# Side-chain choices in a minibinder against a DUF4158 protein

A protein surface that mixes nonpolar side chains with charged ones poses a double problem: a binder must cover the hydrocarbon closely while leaving each charge with either water or a partner. The largely helical site considered here, on a DUF4158 domain-containing protein from Alphaproteobacteria, is such a surface.

Target sequence: MTAIDRTAYPRPGWRLTREELTARYDLSESELAFIRANARGEAGRLMLATVLKTRQDLGYFTMPAEAHPDTIAHLATRLEVPPPCAWPEDVRSRKSLHRYQAAVRAHLSVRPYDEIAARPGGGHGKGSRGTMSDPADLINRAVEVLETASIDLPAFSTLDRLVNSVRAEVHARIYG

Starting minibinder, 77 residues: MSEEDKVVKFIAAGAALMNQGEDVFPDPDEYVKKMEELAERDEEVREAYEFLASIFGEEFVKQQKKVAEEYLEEVRR

Here is the predicted structure of the unmutated complex.
């Protein structure tokens, strides 16, 4: 299991300044319209807004419980709804989260990894002769490929799982 | 592409596919099918896929299914 803080992977901020919230977590008229069309009720709309804006900020979906309370309060103010003390069960259910995430993907028009991602950017992190780069370096290189192609970043656990699924065998067969 | 470049390309391709979620692959068999389809359309993904298939041999499909199953279990929790 690779420690995320050993990578350049984007992470939720612990506490954002007012300027950072305004710059990164603002809601445009288009986003407000999207939220109103795709969620009902105050809590549902706040959850969808949280999912949308954290996805835009981080490049991947996180659990809503991981969002900082200041971020939720900021979004609640912009939506003119009260922030909840706890998310209602019907809003935080796995089924509702999957629906919100699907709506956000469609709204952001994210691309699959295909022809565009076939052209690596100026990546230069070849491993030294006789070894393969550490898992964290492989993750960083994969992030560069995805970002260069303008493709949605996955959750860190997804990249970590993929790296660890292949690295040991490749290292053993090629170098070992 | 170097061996490491191929590993990175495969990881990025797999991650991009997984990020599309259950709507695209509701089970591990569909994940493998989608990865194979991507390899047919993208030359560098194909090169990376074939390299890893040569390393893992018969276990490659099983390993991909294991990764997809773990992902699906995580998102369904």
């Amino acid at each position: 299991m690779t420690a995320i803080d050993r990578t350049a992977y984007p992470r939720p901020g612990w506490r954002l300044t007012r300027e950072e919230l305004t710059a990164r977590y603002d809601l445009s008229e288009s986003e407000l319209a999207f939220i109103r069309a795709n969620a009902r009720g105050e809590a549902g709309r706040l959850m969808l807004a949280t999912v949308l804006k954290t996805r835009q900020d981080l490049g991947y979906f996180t659990m809503p419980a991981e969002a900082h309370p200041d971020t939720i309060a900021h979004l609640a103010t912009r939506l003119e709804v009260p922030p909840p003390c706890a998310w209602p069960e019907d809003v935080r259910s796995r089924k509702s989260l999957h629906r919100y995430q699907a709506a956000v993907r469609a709204h952001l028009s994210v691309r699959p990894y295909d022809e565009i991602a076939a052209r690596p950017g100026g990546g230069h992190g070849k491993g030294s002769r006789g070894t393969m780069s550490d898992p964290a370096d492989l993750i960083n290189r994969a992030v560069e490929v995805l970002e260069t192609a303008s493709i949605d970043l996955p959750a860190f656990s997804t990249l970590d799982r993929l790296v660890n699924s292949v690295r040991a065998e490749v290292h053993a067969r090629i170098y070992g | 592409m170097s061996e490491e470049d191929k590993v990175v390309k495969f990881i990025a391709a797999g991650a991009a596919l997984m990020n599309q979620g259950e709507d695209v692959f509701p089970d591990p068999d569909e994940y493998v099918k989608k990865m194979e389809e991507l390899a047919e359309r993208d030359e560098e993904v194909r090169e990376a896929y074939e390299f890893l298939a040569s390393i893992f041999g018969e276990e490659f499909v099983k390993q991909q299914k294991k990764v997809a199953e773990e992902y699906l279990e995580e998102v369904r929790r």

Every structure and outcome below is a computed view of the interface, not a laboratory measurement.

The binder's first helix lies along target Val145, Leu146, Leu162 and Val163. Its third helix covers target Val166 and Val170, and its fourth runs past target Arg161. Each variant is built on and compared with the current lead, initially the starting design. Mutations always refer to the binder.

1. Carrying F56L, the binder is predicted to attach to the target far less firmly. Phe56, in the third helix, rests against target Val166 and Glu169. Leucine reaches the same residues, so the loss may reflect poorer coverage by a smaller, branched side chain than by a flat ring. Phe56 stays.

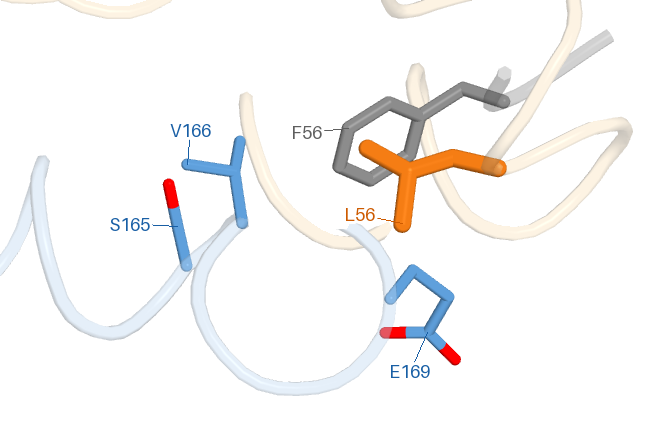
F56L beside target Ser165, Val166 and Glu169, with the old side chain gray, the new one orange and target residues blue. Throughout, dashed lines are the polar contacts of just the one model drawn; only those that persist from model to model count as bonds in the text.

2. With E70V, the computed affinity falls. Glu70, in the fourth helix, lies against target Arg161 and forms a salt bridge with it. Valine keeps the contact but cannot pair with the charge, which probably accounts for the decline. The mutation is dropped.

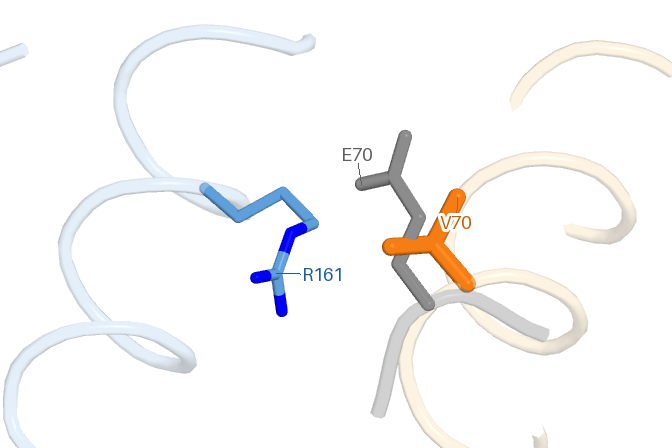
E70V beside target Arg161.

3. The variant combining Y31K, L52A and E74D is expected to bind far less tightly than the current lead. Beforehand, binder Tyr31 grazes target Leu162, Leu52 meets target Val166, and Glu74 hydrogen-bonds to target Ser157 while pairing with Arg161. The variant cannot be placed reliably on the target, so its contacts are unknown. Lost nonpolar bulk and a shorter acid are both plausible causes, and none of the mutations is kept.

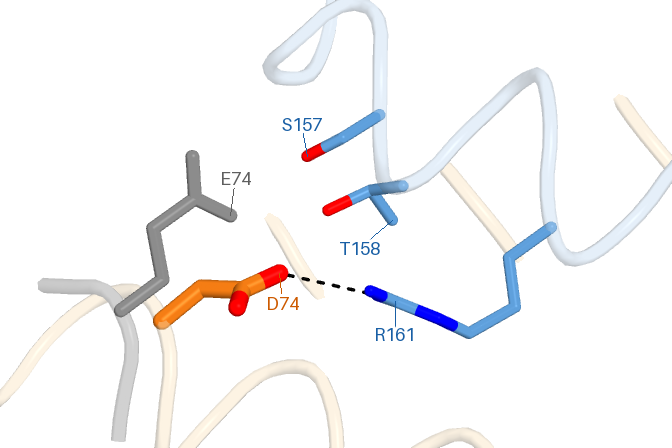
E74D with target Ser157, Thr158 and Arg161.

4. The predicted consequence of F56A is greatly weakened binding. Alanine still touches target Glu169 but no longer reaches Val166. Taken with the leucine result, this suggests that position 56 needs the size or shape of the ring, and that nonpolar character alone is insufficient. The starting design remains the lead.

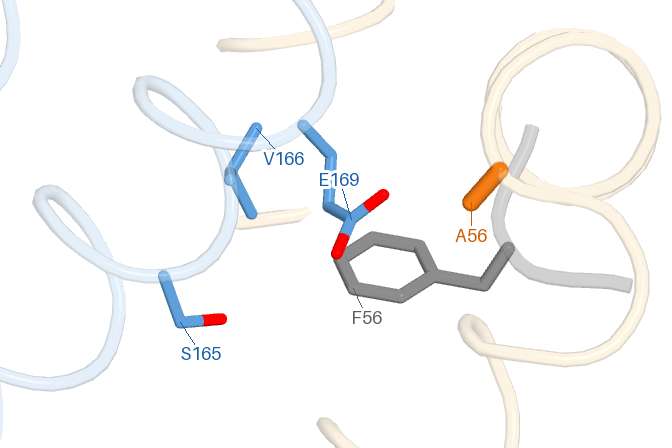
F56A with target Ser165, Val166 and Glu169.

5. The A16I mutant is expected to bind much less avidly than the current lead. Ala16, in the first helix, sits against target Tyr113, and isoleucine extends to Ile116, Leu146 and Ile151 as well. Added contacts need not mean a better fit: a bulky, beta-branched residue may crowd the interface or strain its own helix. Alanine is retained.

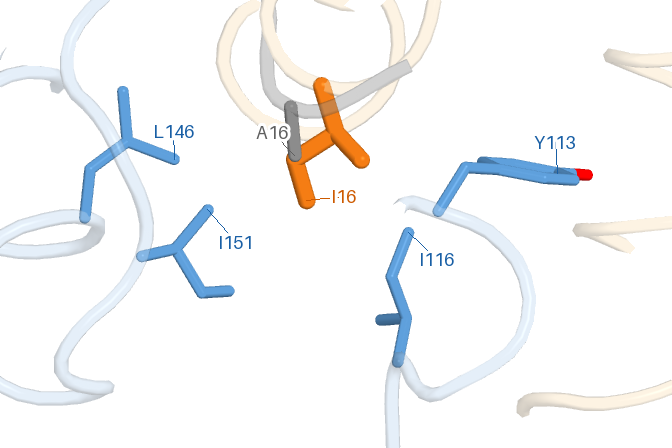
A16I among target Tyr113, Ile116, Leu146 and Ile151.

6. Where F10W, N19Y and E70Q are made together, modelled affinity drops steeply. In the first helix, Trp10 keeps target Val166 and adds Leu162, while Tyr19 stays on target Pro154 but gives up the asparagine's hydrogen bonds to Arg105 and Leu153. Gln70 loses the salt bridge to target Arg161. That loss echoes E70V, although the blame cannot be apportioned. The set is discarded.

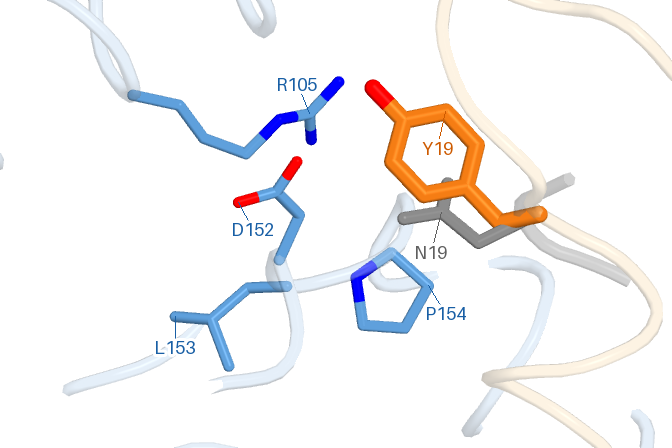
N19Y near target Arg105, Asp152, Leu153 and Pro154, with the old binder laid onto the new pose.

7. Carrying K9E, R41H and Y71H, the binder is predicted to attach more firmly. Position 9, in the first helix, exchanges a hydrogen bond to target Tyr113 for a salt bridge with Arg119. His41 loses the arginine's faint contact with target Asp114, and His71, like the tyrosine, only brushes target Thr158 and Arg161. Placing an acid near an arginine is an attractive explanation, but its effect is not isolated. This variant becomes the current lead.

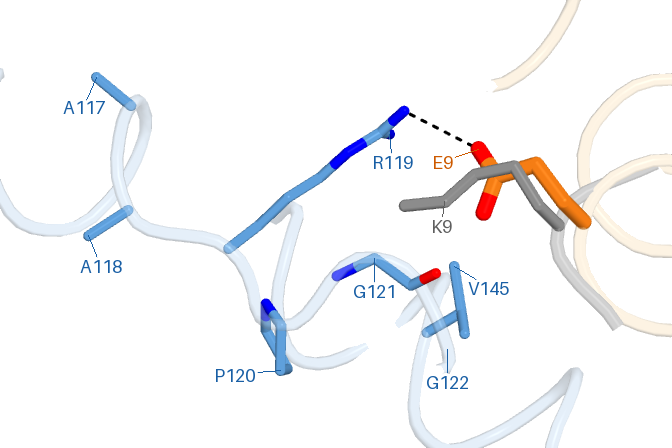
K9E near the target stretch from Ala117 to Gly122, including Arg119, and Val145.

8. With K66R, the computed affinity stays about where it was. Neither lysine nor arginine makes a lasting target contact from this fourth-helix position, and the charge is unchanged, so the interface presumably registers little difference. The lead keeps Lys66.

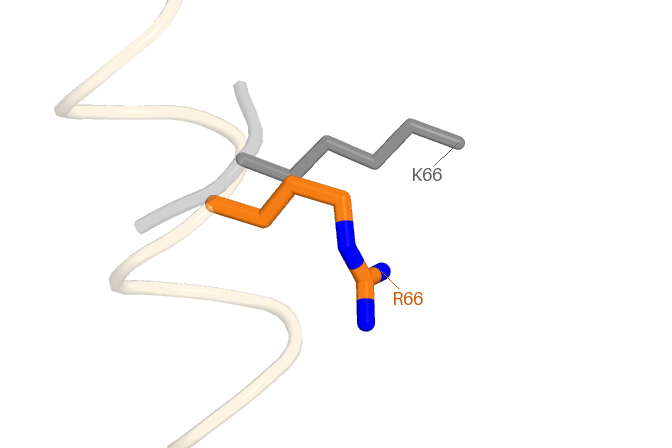
K66R, with no target residue close enough to be drawn.

9. The D5L variant is expected to bind far less tightly than the current lead. Asp5, early in the first helix, forms a salt bridge with target Arg141, whereas leucine scarcely reaches that residue. As at position 70, a target arginine appears better served by an acid than by hydrocarbon. Asp5 stays.

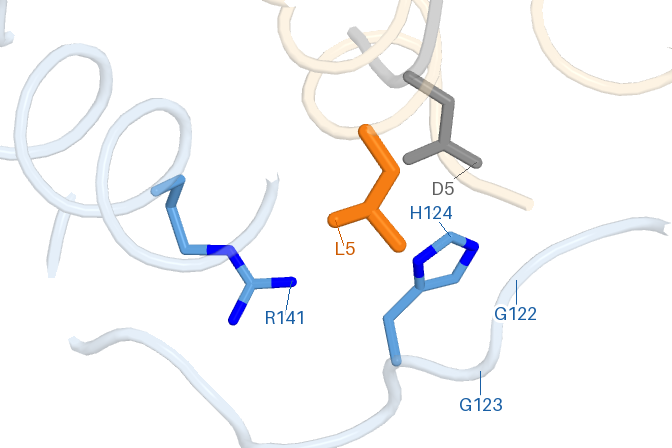
D5L with target Gly122, Gly123, His124 and Arg141.

10. The predicted consequence of E9P, A12M and I55L is severely weakened binding. In the lead, Glu9 pairs with target Arg119, Ala12 nestles against target Val145 and Leu146, and Ile55 lies on target Glu169, Val170, Arg173 and Ile174. No trustworthy arrangement of the new complex emerges. Proline may disrupt the first helix and methionine may overfill the alanine's space, but both ideas are conjecture. The lead is unchanged.

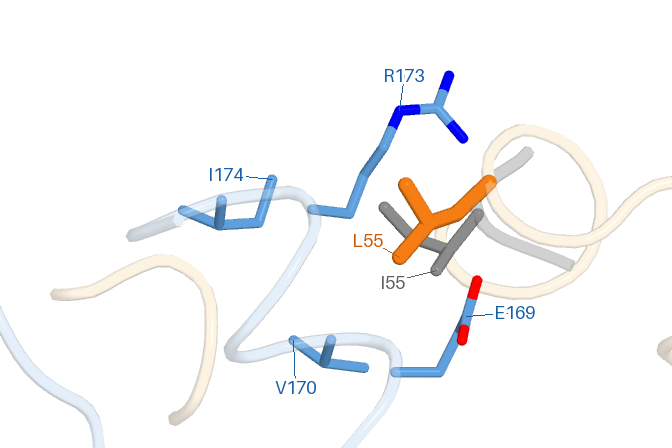
I55L near target Glu169, Val170, Arg173 and Ile174, with the variant laid onto the earlier design's pose.

11. The mutant bearing E9D, I11V and I55V is expected to bind about as avidly as the current lead. Asp9 preserves the salt bridge to target Arg119, and Val11 still meets target Leu162 and Val163. Val55 loses target Ile174 and the backbone hydrogen bond to Arg173 but otherwise packs as before. Shortening these side chains while conserving their chemistry seems tolerated, though it brings no gain and is not carried forward.

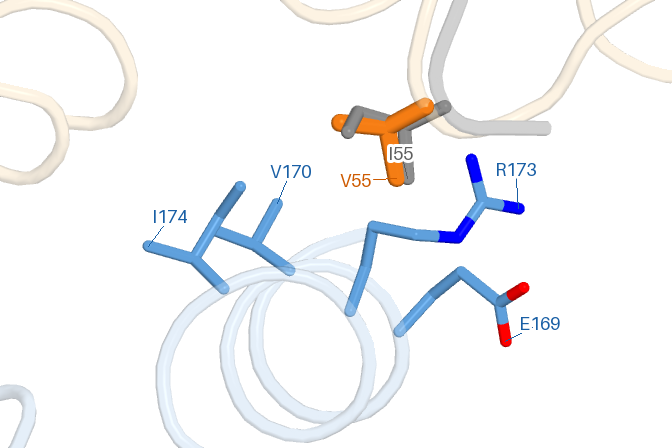
I55V with target Glu169, Val170, Arg173 and Ile174.

12. Where N19A is made, modelled affinity climbs. In the current lead, Asn19 simply rests on target Pro154, without the hydrogen bonds it made in the starting design. Alanine keeps that contact, favors a helix and has no amide to desolvate, which may explain the gain. Farther away, binder Glu4 trades target Ser133 and Leu138 for Met132 and a hydrogen bond to Tyr175, so the cause need not be wholly local. This variant becomes the current lead.

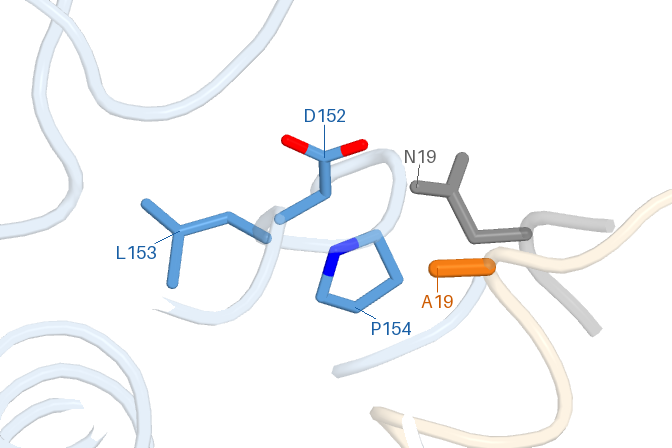
N19A beside target Asp152, Leu153 and Pro154.

13. Carrying H71S, the binder is predicted to attach less firmly. In the new lead, His71 of the fourth helix lies against target Thr158 and hydrogen-bonds to it. Serine bonds to target Arg161 instead, which apparently does not repay the loss of the ring's contacts. His71 is retained.

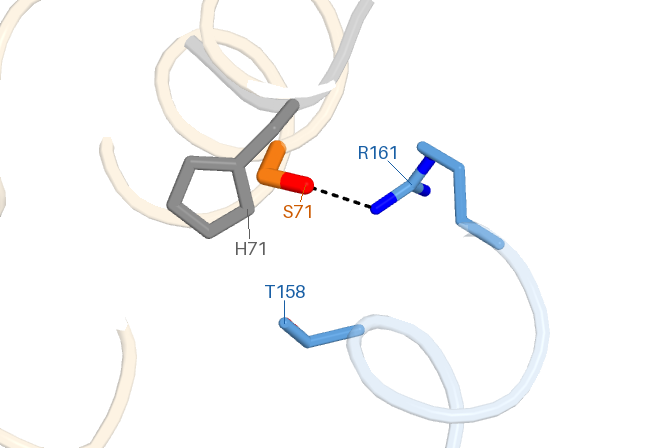
H71S with target Thr158 and Arg161.

14. With V24S, L38M and F56L, the computed affinity falls sharply. Ser24, in a loop, loses the valine's contact with target Tyr113. Met38, in the second helix, keeps target Tyr113 but trades Asp114 for Ile116, and Leu56 keeps target Glu169 but loses Val166. F56L was very damaging alone and could suffice here, leaving the effects of the other mutations unresolved. None is adopted.

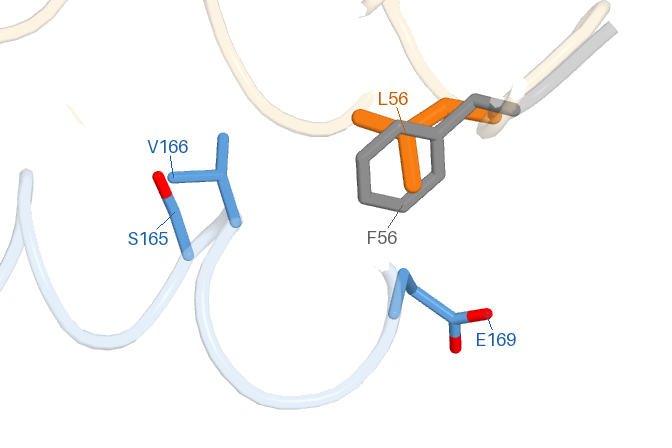
F56L near target Ser165, Val166 and Glu169.

15. The variant combining A16L, F51H and Q63N is expected to bind far less tightly than the current lead. Position 16 shifts from target Tyr113 to Ile151, His51 loses the phenylalanine's slight contact with target Ile174, and the shorter Asn63 no longer hydrogen-bonds to the backbone of target Ser165. Bulk at position 16 is again a suspect, though any of the three may contribute. The set is rejected.

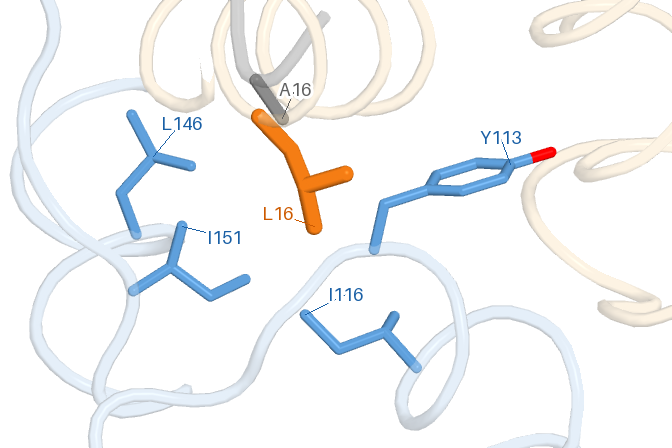
A16L among target Tyr113, Ile116, Leu146 and Ile151.

The best design overall is variant 12, which carries K9E, N19A, R41H and Y71H. Its interface is modelled with confidence, and it is predicted to bind far better than the starting design.

Final sequence: MSEEDKVVEFIAAGAALMAQGEDVFPDPDEYVKKMEELAEHDEEVREAYEFLASIFGEEFVKQQKKVAEEHLEEVRR

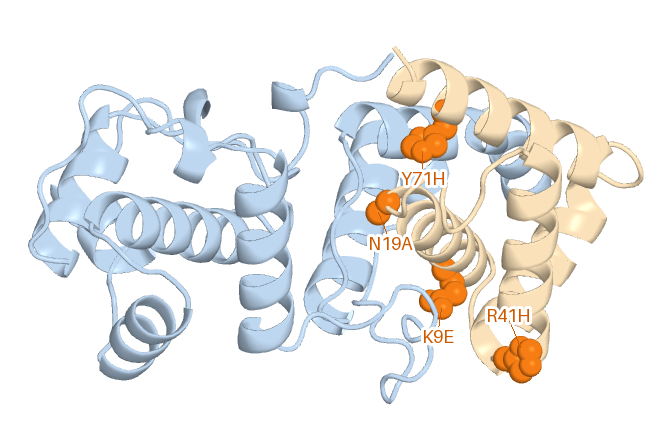
The final complex, with the target pale blue, the binder pale orange and side chains that differ from the start as orange spheres.

For this target, the predictions favor a closely fitted nonpolar center bordered by acids. In the center, binder Val7, Phe10, Ile11, Leu52, Ile55 and Phe56 cover the patch around target Val166 and Val170. Position 56 does best with its aromatic ring, whereas positions 11 and 55 appear to accept valine. Alanine is preferred at position 16, against target Tyr113, and at position 19, against target Pro154.

At the border, the predictions favor carboxylates facing the target's arginines: binder Asp5 opposite Arg141, Glu70 opposite Arg161 and, on less direct evidence, Glu74 opposite Arg161 and either acid at position 9 opposite Arg119. Histidine at position 71 suits target Thr158 better than serine does. The changes to avoid are shrinking Phe56, enlarging Ala16, replacing salt-bridging acids with nonpolar residues and, probably, putting proline within the first helix.